# Edits to a nanobody against a YceI-like protein

The target is a lipid/polyisoprenoid-binding YceI-like domain-containing protein from Campylobacterota.

Target sequence: MKKIVVTALSIASLFASECSVQNLTWTAYKTPLKLGVTGSFDKIAFTQGKQCLEGAKVTINKHSVNTKNPGRDRTLDQFFFSLLKGDIVAKILKVHEKRLDVAITLNGITKTVPFTYTKDGNLIQAKGVIDIFDFQGNKALASIAKACFDKHQGKTWNDVTLTFEIAQ

Starting nanobody, numbered sequentially along the chain: EVKLVESGGGLVQPGGSLRLSCAASGSVSDFLFIGWYRQTPGKQRDLVADIIGDDLKDYGDSVKGRFTISRDNTKNTVYLQMNSLKPEDTAVYYCYGEISIGGVYWGQGTQVTVSS

Every structure and binding outcome here is a computed prediction, not a measurement.

Mutant 1. We begin with Phe33Ser/Asp58Ser, and predicted affinity falls sharply. In the starting binder, Phe33 of CDR1 rests against target Lys57, Val89 and Lys91, while Asp58 of CDR2 forms a salt bridge with that same Lys91 and touches Leu93. The serines give up both a ring and a charge, and the mutant cannot be placed reliably on the target.

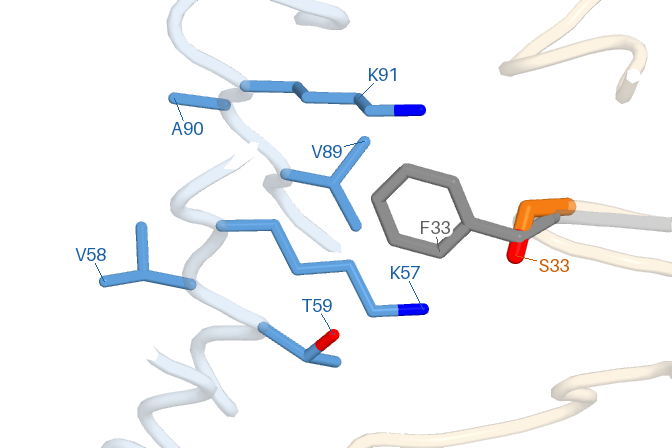
Phe33Ser, overlaid on the earlier pose, with the old side chain gray, the new one orange, and target residues including Lys57, Val89 and Lys91 blue. These views use one predicted model apiece and draw its polar contacts as dashes; only those that persist from model to model count as bonds in the text.

Mutant 2. Asp58Glu is predicted to weaken binding greatly. The charge survives, yet no dependable binding arrangement emerges. Perhaps the extra methylene carries the carboxylate past the spot where it pairs well with target Lys91.

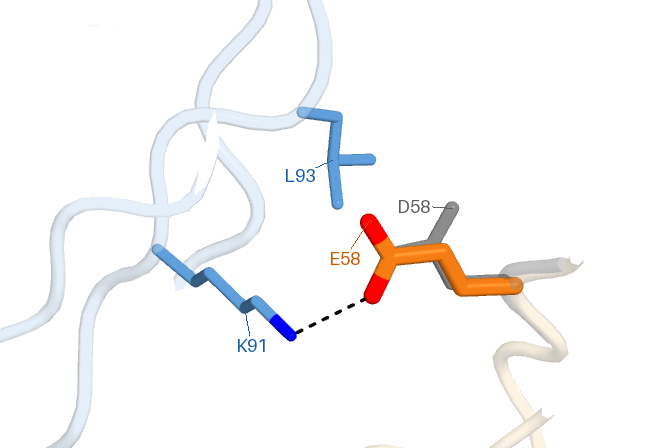
Asp58Glu with target Lys91 and Leu93.

Mutant 3. With Phe33Tyr/Ile52Ala, predicted affinity is far lower. Ile52, in CDR2, lies against target Lys91 and Ala103, and its backbone hydrogen-bonds to Thr110. Alanine removes most of that side chain, while tyrosine adds a hydroxyl to the ring beside target Val89. The complex becomes uncertain, and this pair cannot tell us which edit is responsible.

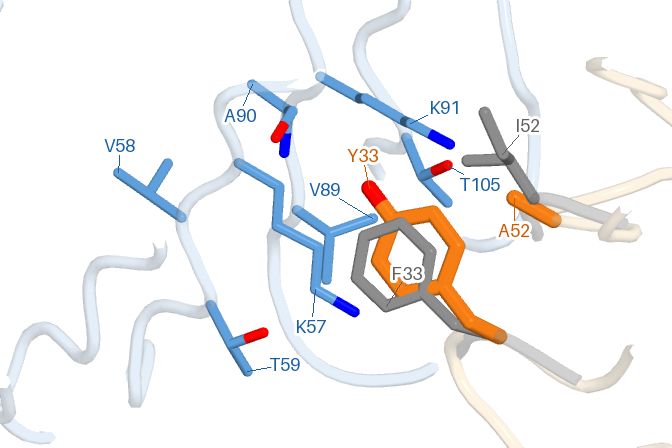
Phe33Tyr/Ile52Ala, overlaid on the earlier pose, with target Lys57, Val89, Lys91 and Thr105.

Mutant 4. Phe33Asn brings a steep drop in predicted affinity, leaving no clear docked position. Lysines have long hydrocarbon stems, so target Lys57 and Lys91 can form a greasy surface together with Val89. A small polar amide probably cannot cover it as the ring does.

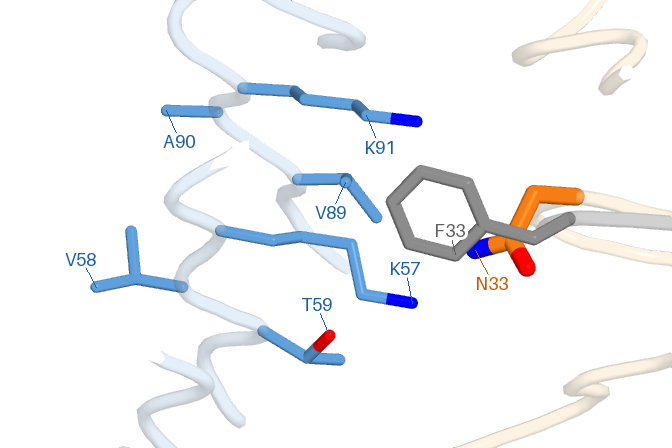
Asp-free close-up aside, Phe33Asn is shown with target Lys57, Val89 and Lys91.

Mutant 5. Asp54Val is predicted to weaken binding. Asp54, in CDR2, touches target Ile109 and hydrogen-bonds to Thr110, including its backbone. Valine's side chain cannot make such bonds and finds no lasting partner, which likely explains the loss.

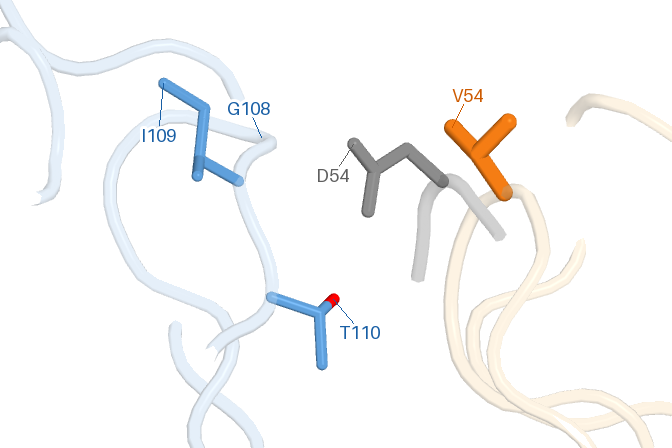
Asp54Val with target Gly108, Ile109 and Thr110.

Mutant 6. Now take Ile52Ala alone: predicted affinity falls a long way, and the binder's placement is unresolved. A methyl group presumably leaves a gap against target Lys91 and Ala103. This edit could account for mutant 3 by itself, so the effect of tyrosine at binder position 33 remains open.

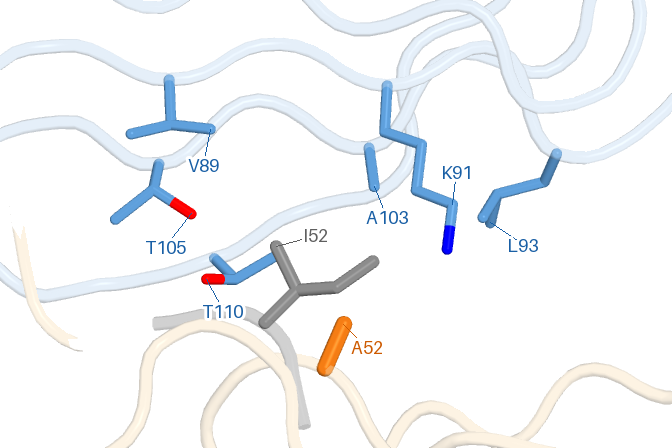
Ile52Ala with target Lys91, Ala103 and Thr110.

Mutant 7. For Leu32Val/Ile101Val, predicted affinity is higher. In CDR1, Val32 keeps the leucine's contact with target Val89. In CDR3, Ile101 lies against target Lys43, Ile44, Ala45, Thr59, Ile60 and Asn61; the shorter valine retains Lys43, Ile60 and Asn61 and adds a backbone hydrogen bond to Thr59. Binder Ser100 also gains a hydrogen bond to target Asp87, although binder Asp54 loses its bond to the target's Thr110 backbone and binder Glu98 its bond to Thr59. The smaller side chains may let the loops settle differently, but we cannot credit either edit separately. Both carry forward in the new running best.

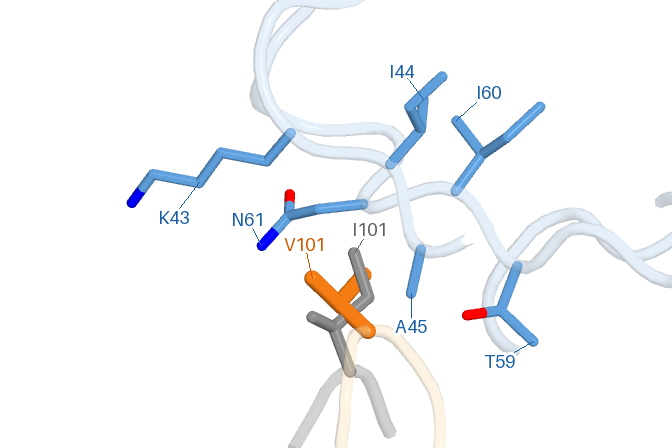
Ile101Val with target Lys43, Thr59, Ile60 and Asn61.

Mutant 8. Tyr96Asp is predicted to weaken binding severely. Tyr96, in CDR3 of the running best, hydrogen-bonds to target Lys57. An acid might seem a natural partner for lysine, but aspartate makes no persistent contact, probably because it is too short. Binder Tyr37 and Asp50 engage Lys57 instead, without making up the difference.

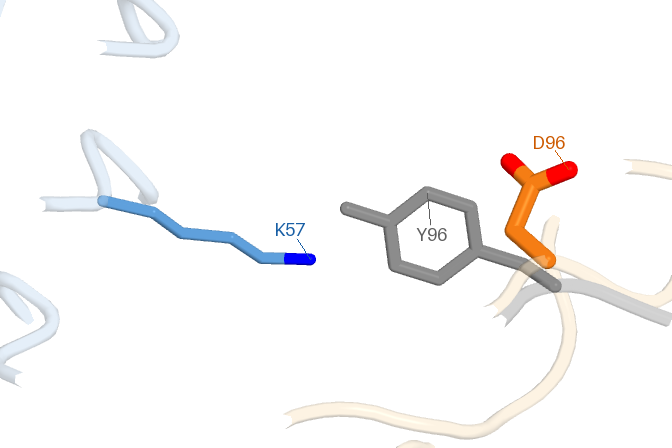
Tyr96Asp with target Lys57.

Mutant 9. Predicted affinity drops heavily with Phe33Met/Val101Ala. Methionine replaces a flat ring, which by now also touches target Thr59, with a flexible chain. Alanine trims the side chain facing target Lys43, Ile60 and Asn61. Either could undo a close fit, and no trustworthy complex results.

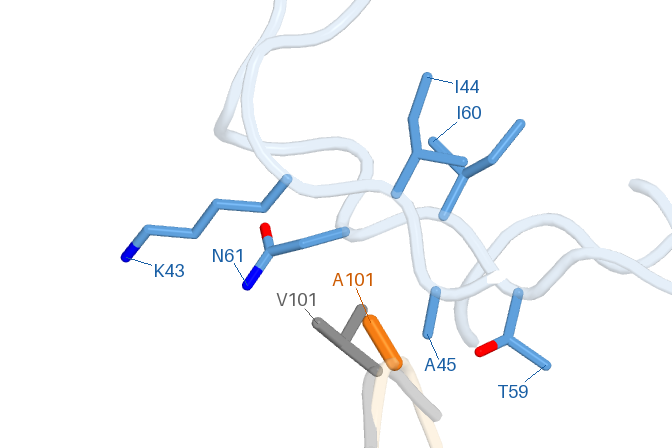
Val101Ala with target Lys43, Ile60 and Asn61.

Mutant 10. Val32Ile/Gly53Asn gives much lower predicted affinity and an ill-defined complex. Val32 contacts target Val89, while Gly53 of CDR2 only grazes target Thr105 and Thr110. Both edits add bulk, so crowding is plausible, as is a change in the CDR2 turn when it loses a flexible glycine.

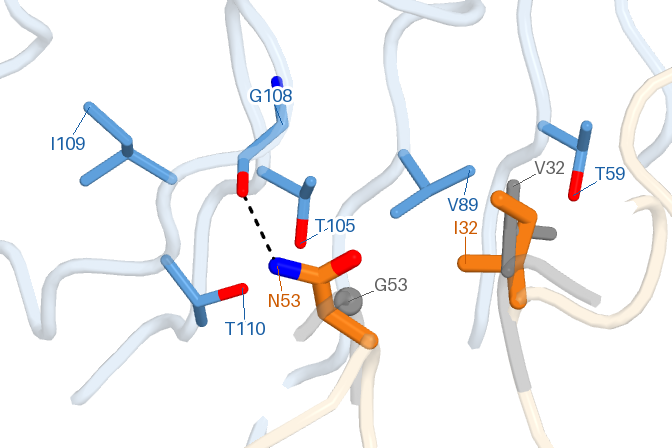
Val32Ile/Gly53Asn with target Val89, Thr105 and Thr110.

Mutant 11. Ile52Thr/Gly102Ile is predicted to weaken binding markedly. Threonine puts a hydroxyl into the nonpolar contact with target Lys91 and Ala103. Isoleucine puts a large branched group where Gly102 of CDR3 just brushes target Ala45 and Thr59. The docking becomes unreliable, and either edit might be the cause.

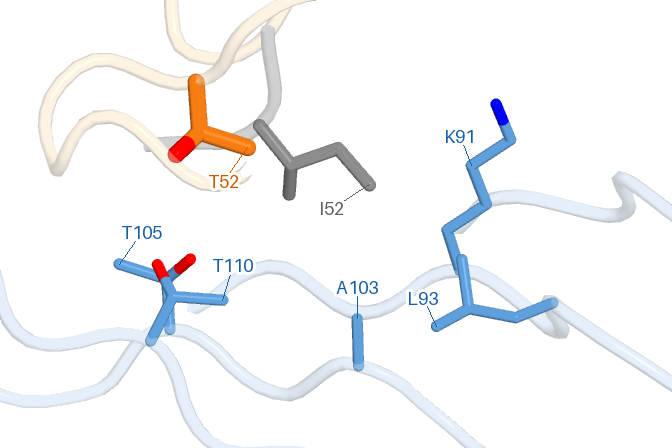
Ile52Thr, overlaid on the earlier pose, with target Lys91, Ala103 and Thr110.

Mutant 12. With Val101Thr, predicted affinity plunges. The shape hardly changes, since a hydroxyl simply replaces a methyl. Yet the contacts with target Lys43, Ile60 and Asn61 and the backbone bond to Thr59 give way to a faint touch on Thr59. We can infer that this site wants a nonpolar side chain.

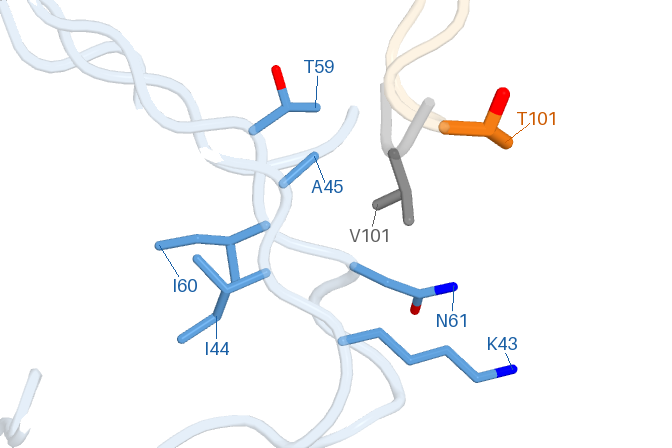
Val101Thr with target Lys43, Thr59, Ile60 and Asn61.

Mutant 13. Ile52Tyr leaves predicted affinity far below the running best, with no settled binding position. The ring may be too large for the space by target Lys91 and Ala103. Since alanine also loses here, the site seems to need an intermediate size.

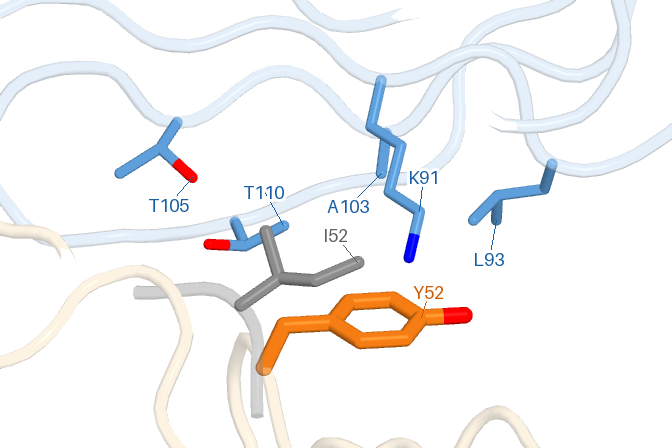
Ile52Tyr with target Lys91, Leu93 and Ala103.

Mutant 14. Leu56Phe is predicted to strengthen binding. This CDR2 position touches target Leu93, Ala103 and Thr110 both before and after, and the broader ring probably covers that largely nonpolar patch more fully. Elsewhere, binder Tyr37 gains a hydrogen bond to target Lys57 and binder Asp54 a salt bridge with target Lys85, though binder Lys64 comes near the like charge of target Lys94. We keep Phe56 in the running best.

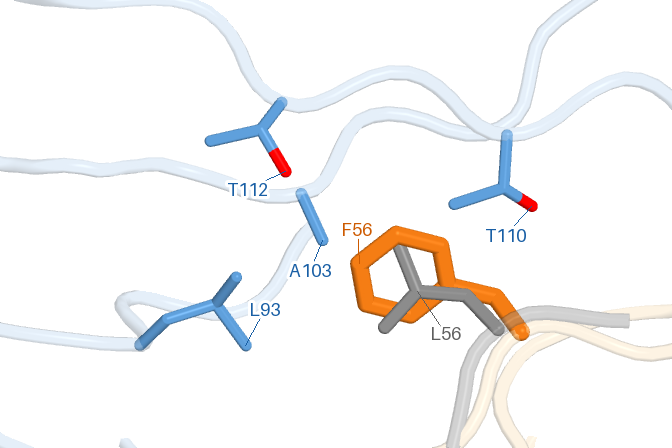
Leu56Phe with target Leu93, Ala103 and Thr110.

Mutant 15. Predicted affinity falls with Phe56Ala. Alanine still touches target Thr110 but loses Leu93 and Ala103. That supports the idea that this position benefits from spanning the whole patch.

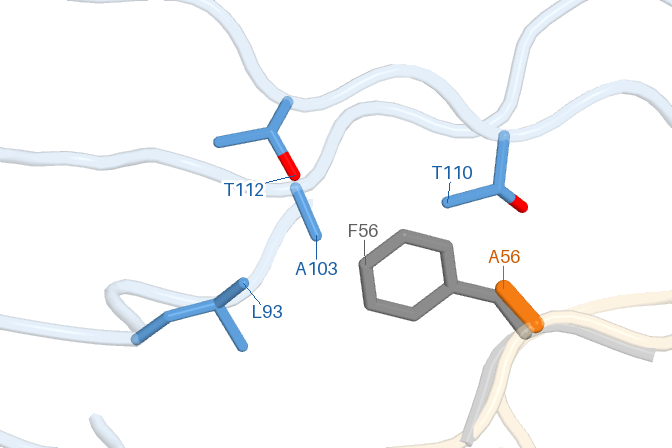
Phe56Ala with target Leu93, Ala103 and Thr110.

Mutant 16. Gly102Ala leaves predicted affinity essentially unchanged. The glycine's glancing contacts with target Ala45 and Thr59 fade, while binder Val101 now leans against Thr59. A methyl appears tolerable here but offers no clear gain, so the running best keeps glycine.

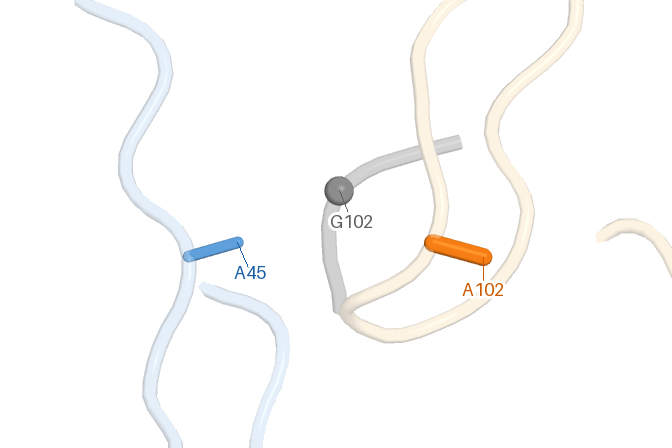
Gly102Ala with target Ala45.

Mutant 17. Phe33Asn/Phe56Glu is predicted to weaken binding drastically, and the binder has no convincing placement. Polar groups replace both the ring over target Val89 and the ring over target Leu93 and Ala103. Phe33Asn is already very costly alone in mutant 4, so we learn little about the glutamate itself.

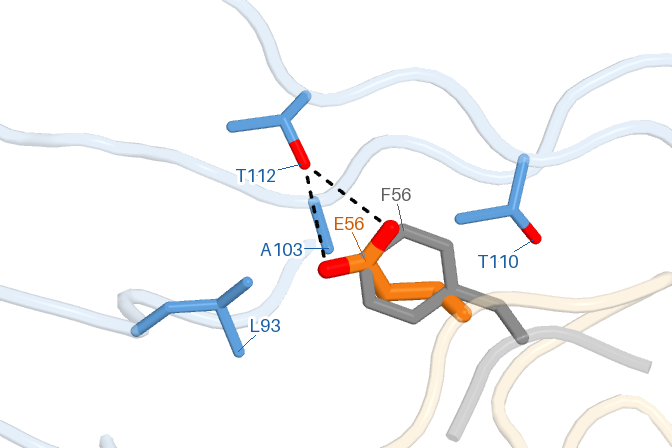
Phe56Glu with target Leu93, Ala103 and Thr110.

Mutant 18. For Ile52Trp/Phe56His, predicted affinity is again much lower. Tryptophan may crowd target Lys91, as tyrosine seems to, while histidine offers a smaller, more polar ring to target Leu93, Ala103 and Thr110. The complex is too uncertain to show new contacts, and the two effects cannot be separated.

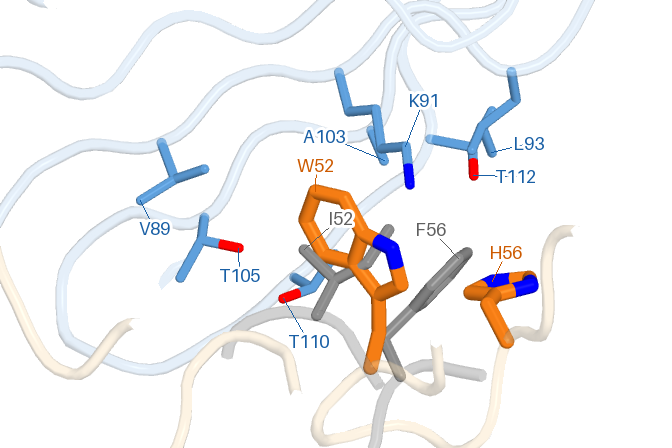
Ile52Trp/Phe56His with target Lys91, Leu93, Ala103 and Thr110.

The best design overall is mutant 14, carrying Leu32Val/Leu56Phe/Ile101Val. Its interface is modelled with confidence, and its predicted affinity is far higher than at the start.

Final sequence: EVKLVESGGGLVQPGGSLRLSCAASGSVSDFVFIGWYRQTPGKQRDLVADIIGDDFKDYGDSVKGRFTISRDNTKNTVYLQMNSLKPEDTAVYYCYGEISVGGVYWGQGTQVTVSS

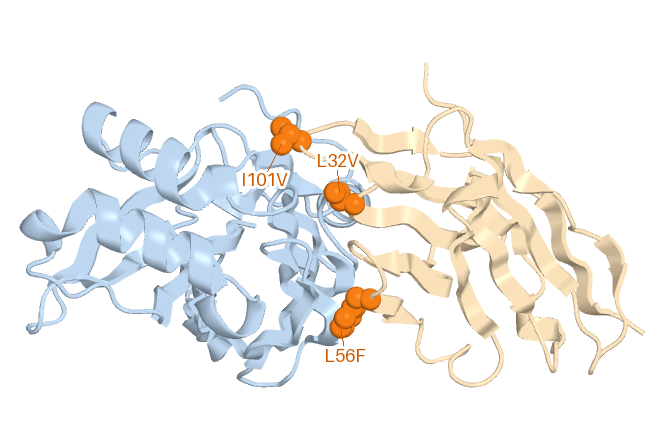
The whole final complex, with the target pale blue, the binder pale orange and the side chains that differ from the start as orange spheres.

So what does this target want? The predictions favor closely fitted nonpolar side chains: phenylalanine at binder position 33 over target Val89 and the neighboring lysines, isoleucine at 52 against target Lys91, and phenylalanine at 56 across target Leu93, Ala103 and Thr110. They also favor valines at binder positions 32 and 101, tested only as a pair, facing target Val89 and the surface around Ile60, respectively.

Around these, the predictions favor polar partners of the right reach for the target's lysines. In the final model, binder Asp50 and Asp58 pair with target Lys91, binder Asp54 with target Lys85, and binder Tyr37 and Tyr96 with target Lys57.

They argue against small polar residues at binder position 33, a hydroxyl at 101, either shrinking 52 or making it aromatic, and shrinking 56. They also discourage removing the acid at 54, lengthening the one at 58, or trading Tyr96 for aspartate. On this surface, the right charge appears to help only when the length is right too.